Interviewer: The target is shikimate kinase from Candidatus Pelagibacterales: MNSNKNLVFLGMMGSGKSSIGAMVSKQLNIPFIDIDNLIEEHAGMTISEIFKVNGEAYFRNLEEKITIKSLKHKKVVVSLGGGSFINDKIRKDILKNHFSFWLDWDDLVLIKRIKGSKKRPLASNSTDLEIKAIINKRKKVYSKANFKINCNKLTKSEIVKTIIKTYGLN

The starting design is a 63-residue minibinder: MKDITTEELRELLQSIVRKGSPDGFQEILAVMRTYNLSEEQVDIVSFFALTYLEYIQPEGDDQ

What does the site look like?

Designer: The structures and the verdicts on binding are all computed, not measured. The binder's third helix supplies most of the interface, setting Phe47 and Phe48 against target Phe51, and Leu50 against target Met12, Ile134 and Arg138. Its first helix reaches target Glu56, while its second lies along target Glu130 and Ile131.

Interviewer: What happens to the binder with leucine in place of Arg10 and glycine in place of Thr51?

Designer: The modelled interaction gets weaker. The first helix loses its salt bridge to target Glu56, and glycine, lacking a side chain, only grazes target Phe51. Either loss could be responsible, and the starting design remains the current lead.

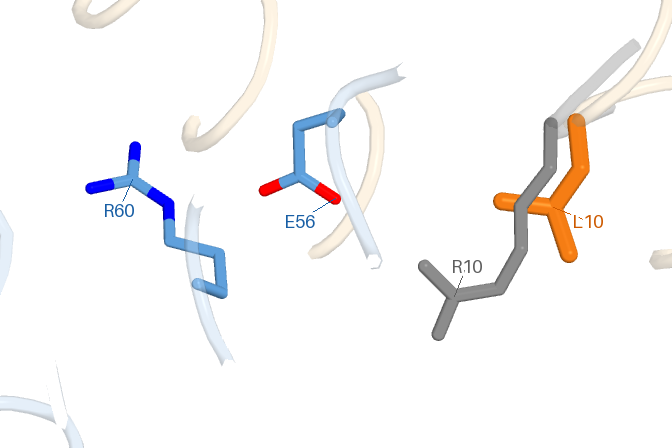
Leucine in place of binder Arg10 near target Glu56 and Arg60, with the old side chain gray, the new one orange and target residues blue. Each close-up shows one of several predicted models, with close polar atoms joined by dashes; the text follows the consensus of the predictions, so the two can differ.

Interviewer: And arginine in place of Ala49?

Designer: Predicted affinity falls sharply. This third-helix alanine just brushes target Ile134, and with arginine the binder cannot be placed reliably. There may be no room for a long, charged side chain.

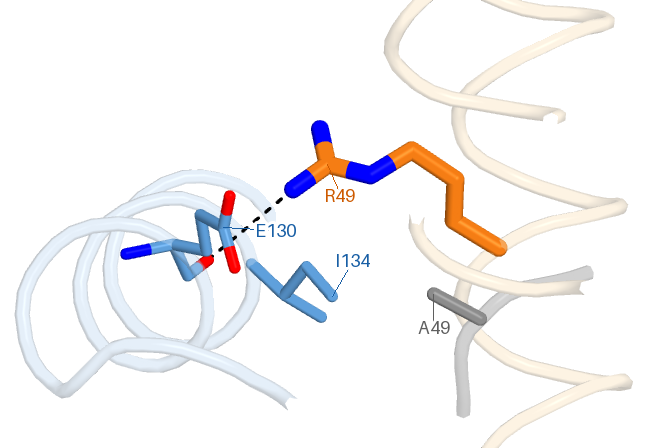
Arginine in place of binder Ala49, with target Glu130 and Ile134.

Interviewer: What about lysine in place of Arg33?

Designer: That is predicted to be harmless. Lysine gives up some packing but preserves the second helix's salt bridge to target Glu130, suggesting that the charge is what counts. With no advantage, it is not kept.

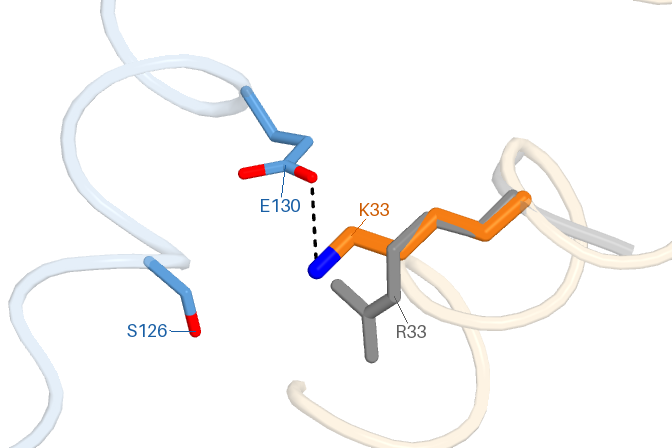
Lysine in place of binder Arg33, with target Ser126 and Glu130.

Interviewer: Aspartate in place of Leu50?

Designer: The mutant is predicted to bind more weakly. Aspartate forms a salt bridge with target Arg138 but leaves target Met12, and the binder shifts, separating its Phe47 from target Phe51. The ion pair probably cannot repay the cost of putting a charge among greasy side chains.

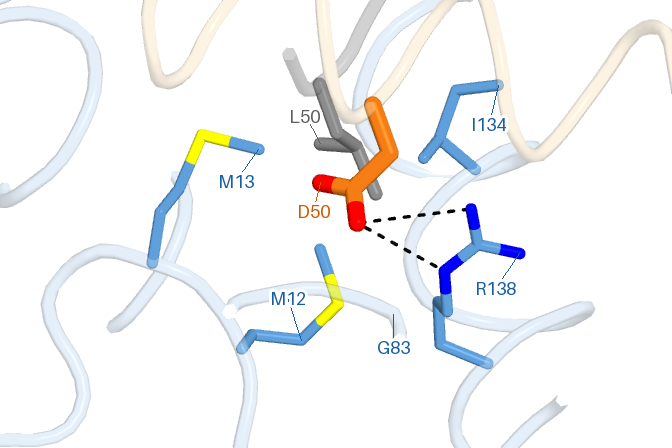
Aspartate in place of binder Leu50, with target Met12, Met13, Ile134 and Arg138.

Interviewer: How about lysine in place of Ala49, with phenylalanine in place of Leu53?

Designer: The modelled interface deteriorates badly. Leu53 originally rests against target Met13 and Ile114, but this mutant has no trustworthy arrangement to inspect. The earlier arginine result casts suspicion on lysine, without clearing phenylalanine.

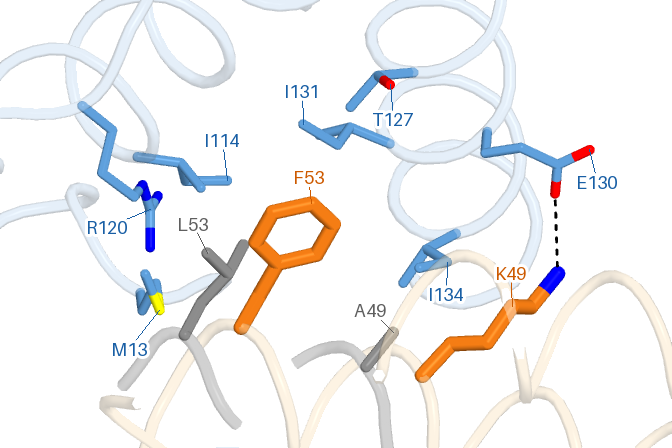
Lysine in place of binder Ala49 and phenylalanine in place of Leu53, with target Met13, Ile114, Glu130 and Ile134.

Interviewer: Isoleucine in place of Ala49, with methionine in place of Glu54?

Designer: Predicted affinity falls. Isoleucine meets target Ile134 more fully, while methionine keeps target Met13, adds target Gly82 and removes a negative charge near target Asp36. Those changes look favorable, so the contacts do not explain the result.

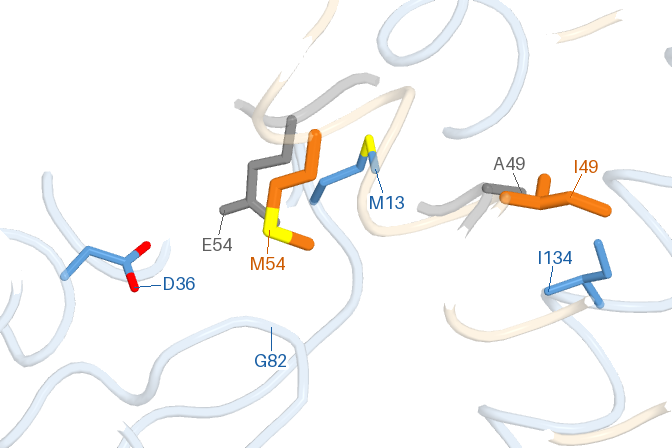
Isoleucine in place of binder Ala49 and methionine in place of Glu54, with target Met13, Asp36, Gly82 and Ile134.

Interviewer: What does tryptophan in place of Arg18 do?

Designer: Predicted binding is essentially unchanged. Either side chain on the first helix only skims target Lys52, so the large ring apparently finds little to grip. The current lead stays.

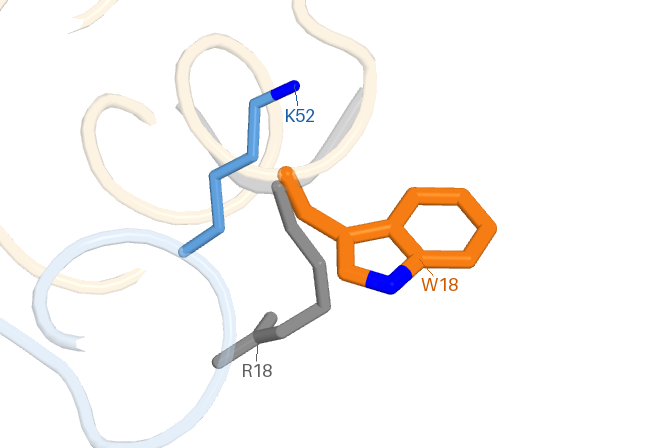
Tryptophan in place of binder Arg18, with target Lys52.

Interviewer: And glutamate in place of Gln26?

Designer: The modelled interaction gets stronger. This second-helix glutamine has no lasting partner, whereas glutamate lies against Leu122 in a target loop. Binder Met32 also reaches target Glu130, so the helix may sit more snugly. This mutant becomes the current lead.

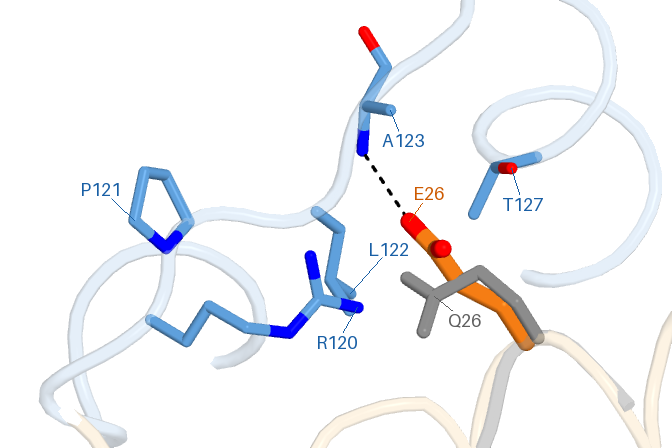
Glutamate in place of binder Gln26, with target Arg120, Pro121, Leu122 and Ala123.

Interviewer: Arginine in place of Leu29, with tyrosine in place of Asp62?

Designer: The pair is predicted to be harmful. Arginine gains a salt bridge to target Glu130 but loses leucine's contact with target Ile131, and binder Met32 and Arg33 stop packing against that glutamate. Near the binder's tail, tyrosine loses aspartate's faint touch on target Lys119. Disturbed second-helix packing is a plausible cause, though neither mutation is isolated.

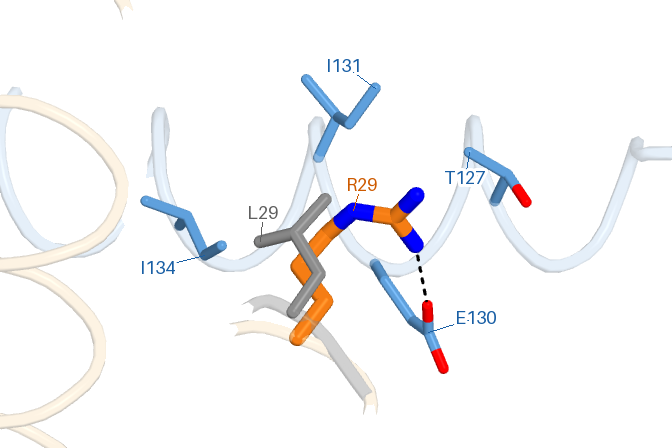
Arginine in place of binder Leu29, with target Thr127, Glu130, Ile131 and Ile134.

Interviewer: What about glycine in place of Leu29?

Designer: Predicted affinity falls steeply. Leucine covers target Glu130 and Ile131, while glycine hardly reaches the former, and binder Glu26 and Met32 lose contacts too. Glycine probably both leaves a gap and loosens the helix.

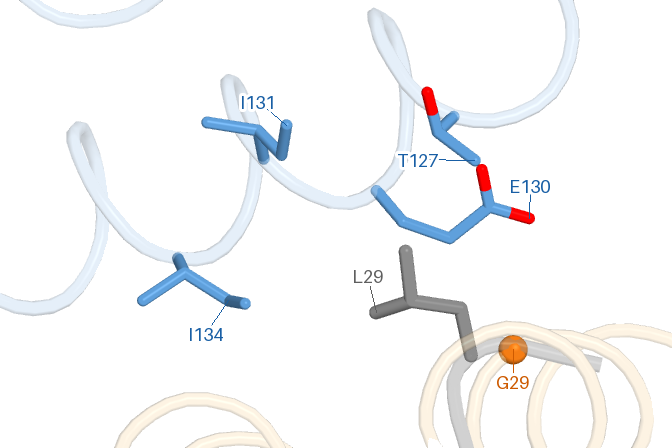
Glycine in place of binder Leu29, with target Thr127, Glu130, Ile131 and Ile134.

Interviewer: Leucine in place of Gln14?

Designer: The modelled interface deteriorates. From the first helix, glutamine hydrogen-bonds to the backbone of target Phe51 and Glu56. Leucine's side chain cannot do that, and a new bond from binder Arg18 to the backbone of target Lys52 apparently does not compensate.

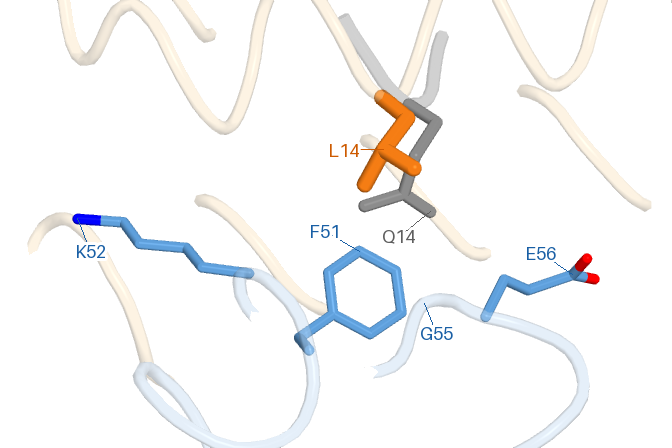
Leucine in place of binder Gln14, with target Phe51, Lys52, Gly55 and Glu56.

Interviewer: And leucine in place of Gly60?

Designer: This mutant is predicted to bind more tightly. Neither residue holds a target contact, but nearby binder Glu59 and Asp61 gain hydrogen bonds to target Ser48 and Lys119, respectively. Leucine favors a helix more than glycine does, so it may steady the third helix's end. It joins Glu26 in the current lead.

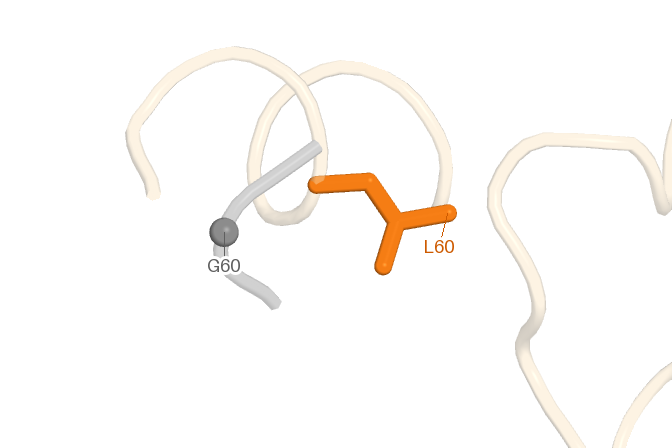
Leucine in place of binder Gly60, with the old binder laid onto the new pose and no target residue close enough to draw.

Interviewer: How about proline in place of Arg18, with tyrosine in place of Leu53?

Designer: The modelled interaction gets weaker. Tyrosine adds hydrogen bonds to the backbone of target Arg113 and Ile114, but binder Gln14 loses its own bonds to the target backbone. Proline, like arginine, scarcely meets target Lys52, yet it may distort the first helix. Tyrosine's bulk could also contribute.

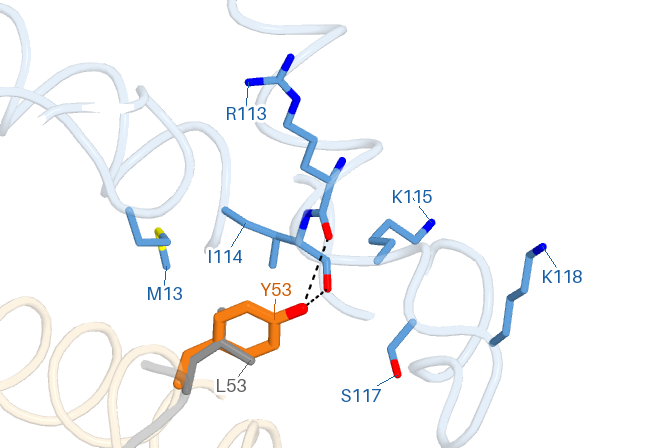
Tyrosine in place of binder Leu53, with target Met13, Arg113, Ile114 and Lys118.

Interviewer: Tyrosine in place of Arg10?

Designer: That is predicted to be harmful. The salt bridge to target Glu56 disappears, and the ring only grazes that residue and target Arg60. As a lone mutation, it is more direct evidence that a positive charge suits this position.

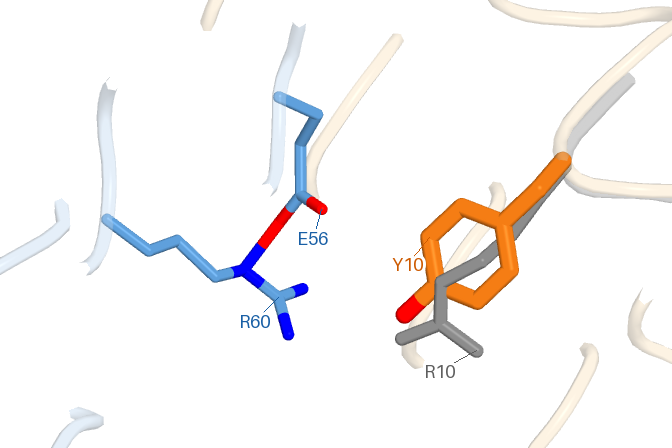
Tyrosine in place of binder Arg10, with target Glu56 and Arg60.

Interviewer: What about histidine in place of Leu29, with methionine in place of Ala49?

Designer: The mutant is predicted to bind far more weakly. Histidine touches target Ser126 and Glu130 but abandons target Thr127 and Ile131, while methionine presses against target Glu130 and Ile134. Lost hydrophobic contact at 29 and crowding at 49 would both fit the earlier mutants.

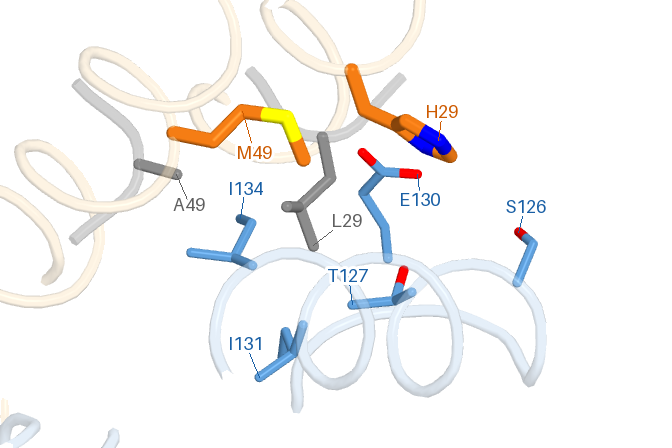
Histidine in place of binder Leu29 and methionine in place of Ala49, with target Ser126, Thr127, Glu130, Ile131 and Ile134.

Interviewer: Alanine in place of Leu53, with leucine in place of Gln57?

Designer: Predicted affinity rises. Alanine largely withdraws from target Met13, Ile114 and Lys118, while position 57 trades a hydrogen bond with target Lys118 for packing against target Arg120. Binder Phe25 now reaches target Ile114, and binder Glu54 forms a salt bridge with target Lys17. The smaller residue may let its neighbors settle in, but the credit belongs to the pair, and both enter the current lead.

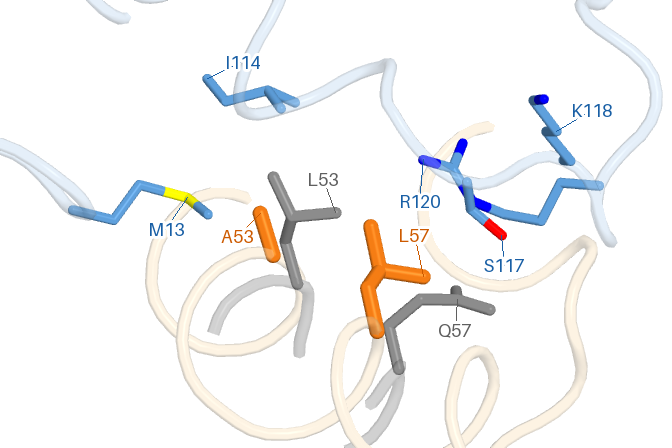
Alanine in place of binder Leu53 and leucine in place of Gln57, with target Met13, Ile114, Lys118 and Arg120.

Interviewer: And alanine in place of Arg10, with glutamine in place of Tyr52?

Designer: The modelled interaction gets much weaker. Alanine cannot pair with target Glu56, and glutamine loses tyrosine's light touch on target Phe51. Binder Ile56 also parts from target Ser48 and Lys52. The missing salt bridge probably matters again, though Tyr52 may have a supporting role.

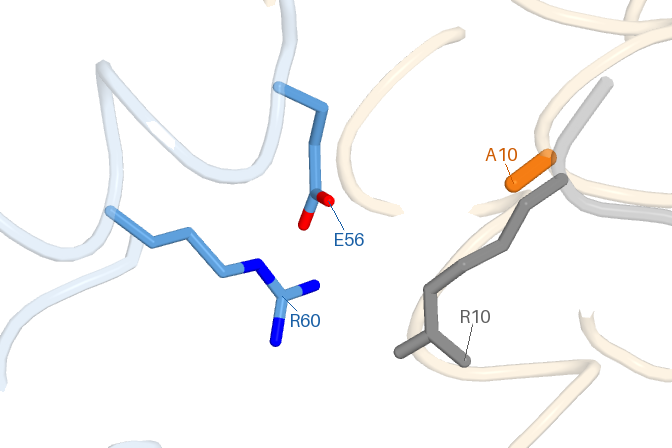
Alanine in place of binder Arg10, with target Glu56 and Arg60.

Interviewer: Tryptophan in place of Ser46, with valine in place of Thr51?

Designer: The modelled interface deteriorates severely. Valine keeps threonine's contact with target Phe51. Tryptophan spreads beyond serine's partner, target Ile134, onto target Ala133 and Lys137, while binder Leu29, Met32 and Arg33 all lose packing. The ring may wedge the second helix away, although valine's effect cannot be separated out.

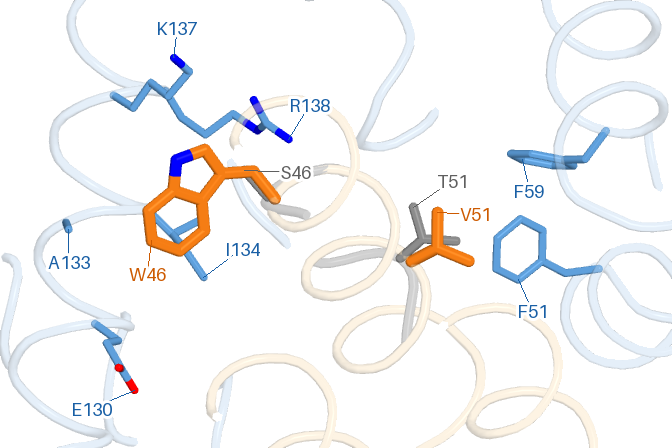
Tryptophan in place of binder Ser46 and valine in place of Thr51, with target Phe51, Ala133, Ile134 and Lys137.

Interviewer: Which design comes out best overall?

Designer: The one carrying Glu26, Ala53, Leu57 and Leu60. It is predicted to bind far more tightly than the start, with a confidently modelled interface: MKDITTEELRELLQSIVRKGSPDGFEEILAVMRTYNLSEEQVDIVSFFALTYAEYILPELDDQ

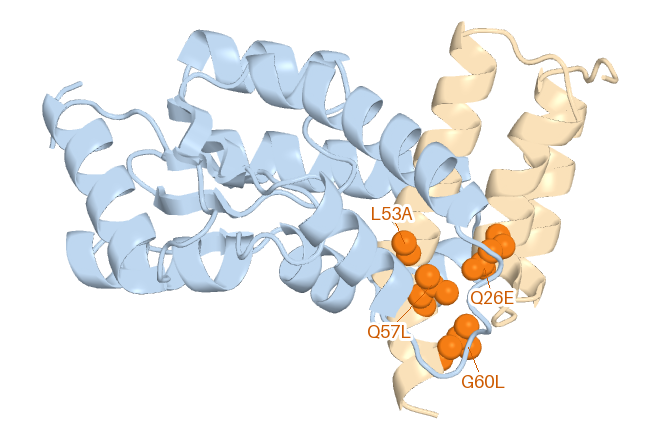
The whole final complex, with the target pale blue, the binder pale orange and side chains that differ from the start as orange spheres.

Interviewer: So what does this target want from a binder?

Designer: The predictions favor a hydrophobic center, with binder Leu50 against target Met12 and Ile134, and binder Leu29 against target Ile131. The binder's aromatic Phe47, Phe48 and Tyr55 also make broad contact, though no mutant tests them. Around that center, the models prefer matched polar groups: arginine at 10 for target Glu56, glutamine at 14 for the target backbone, and arginine or lysine at 33 for target Glu130.

They also favor glutamate at binder position 26, alanine at 53 together with leucine at 57, and a helix-friendly leucine at 60. They argue against a negative charge at 50, glycine at 29 and enlarging Ala49, and, less certainly, against polar residues at 29 or bulk at 46. In these models, a new contact seldom pays when established ones are lost to make it.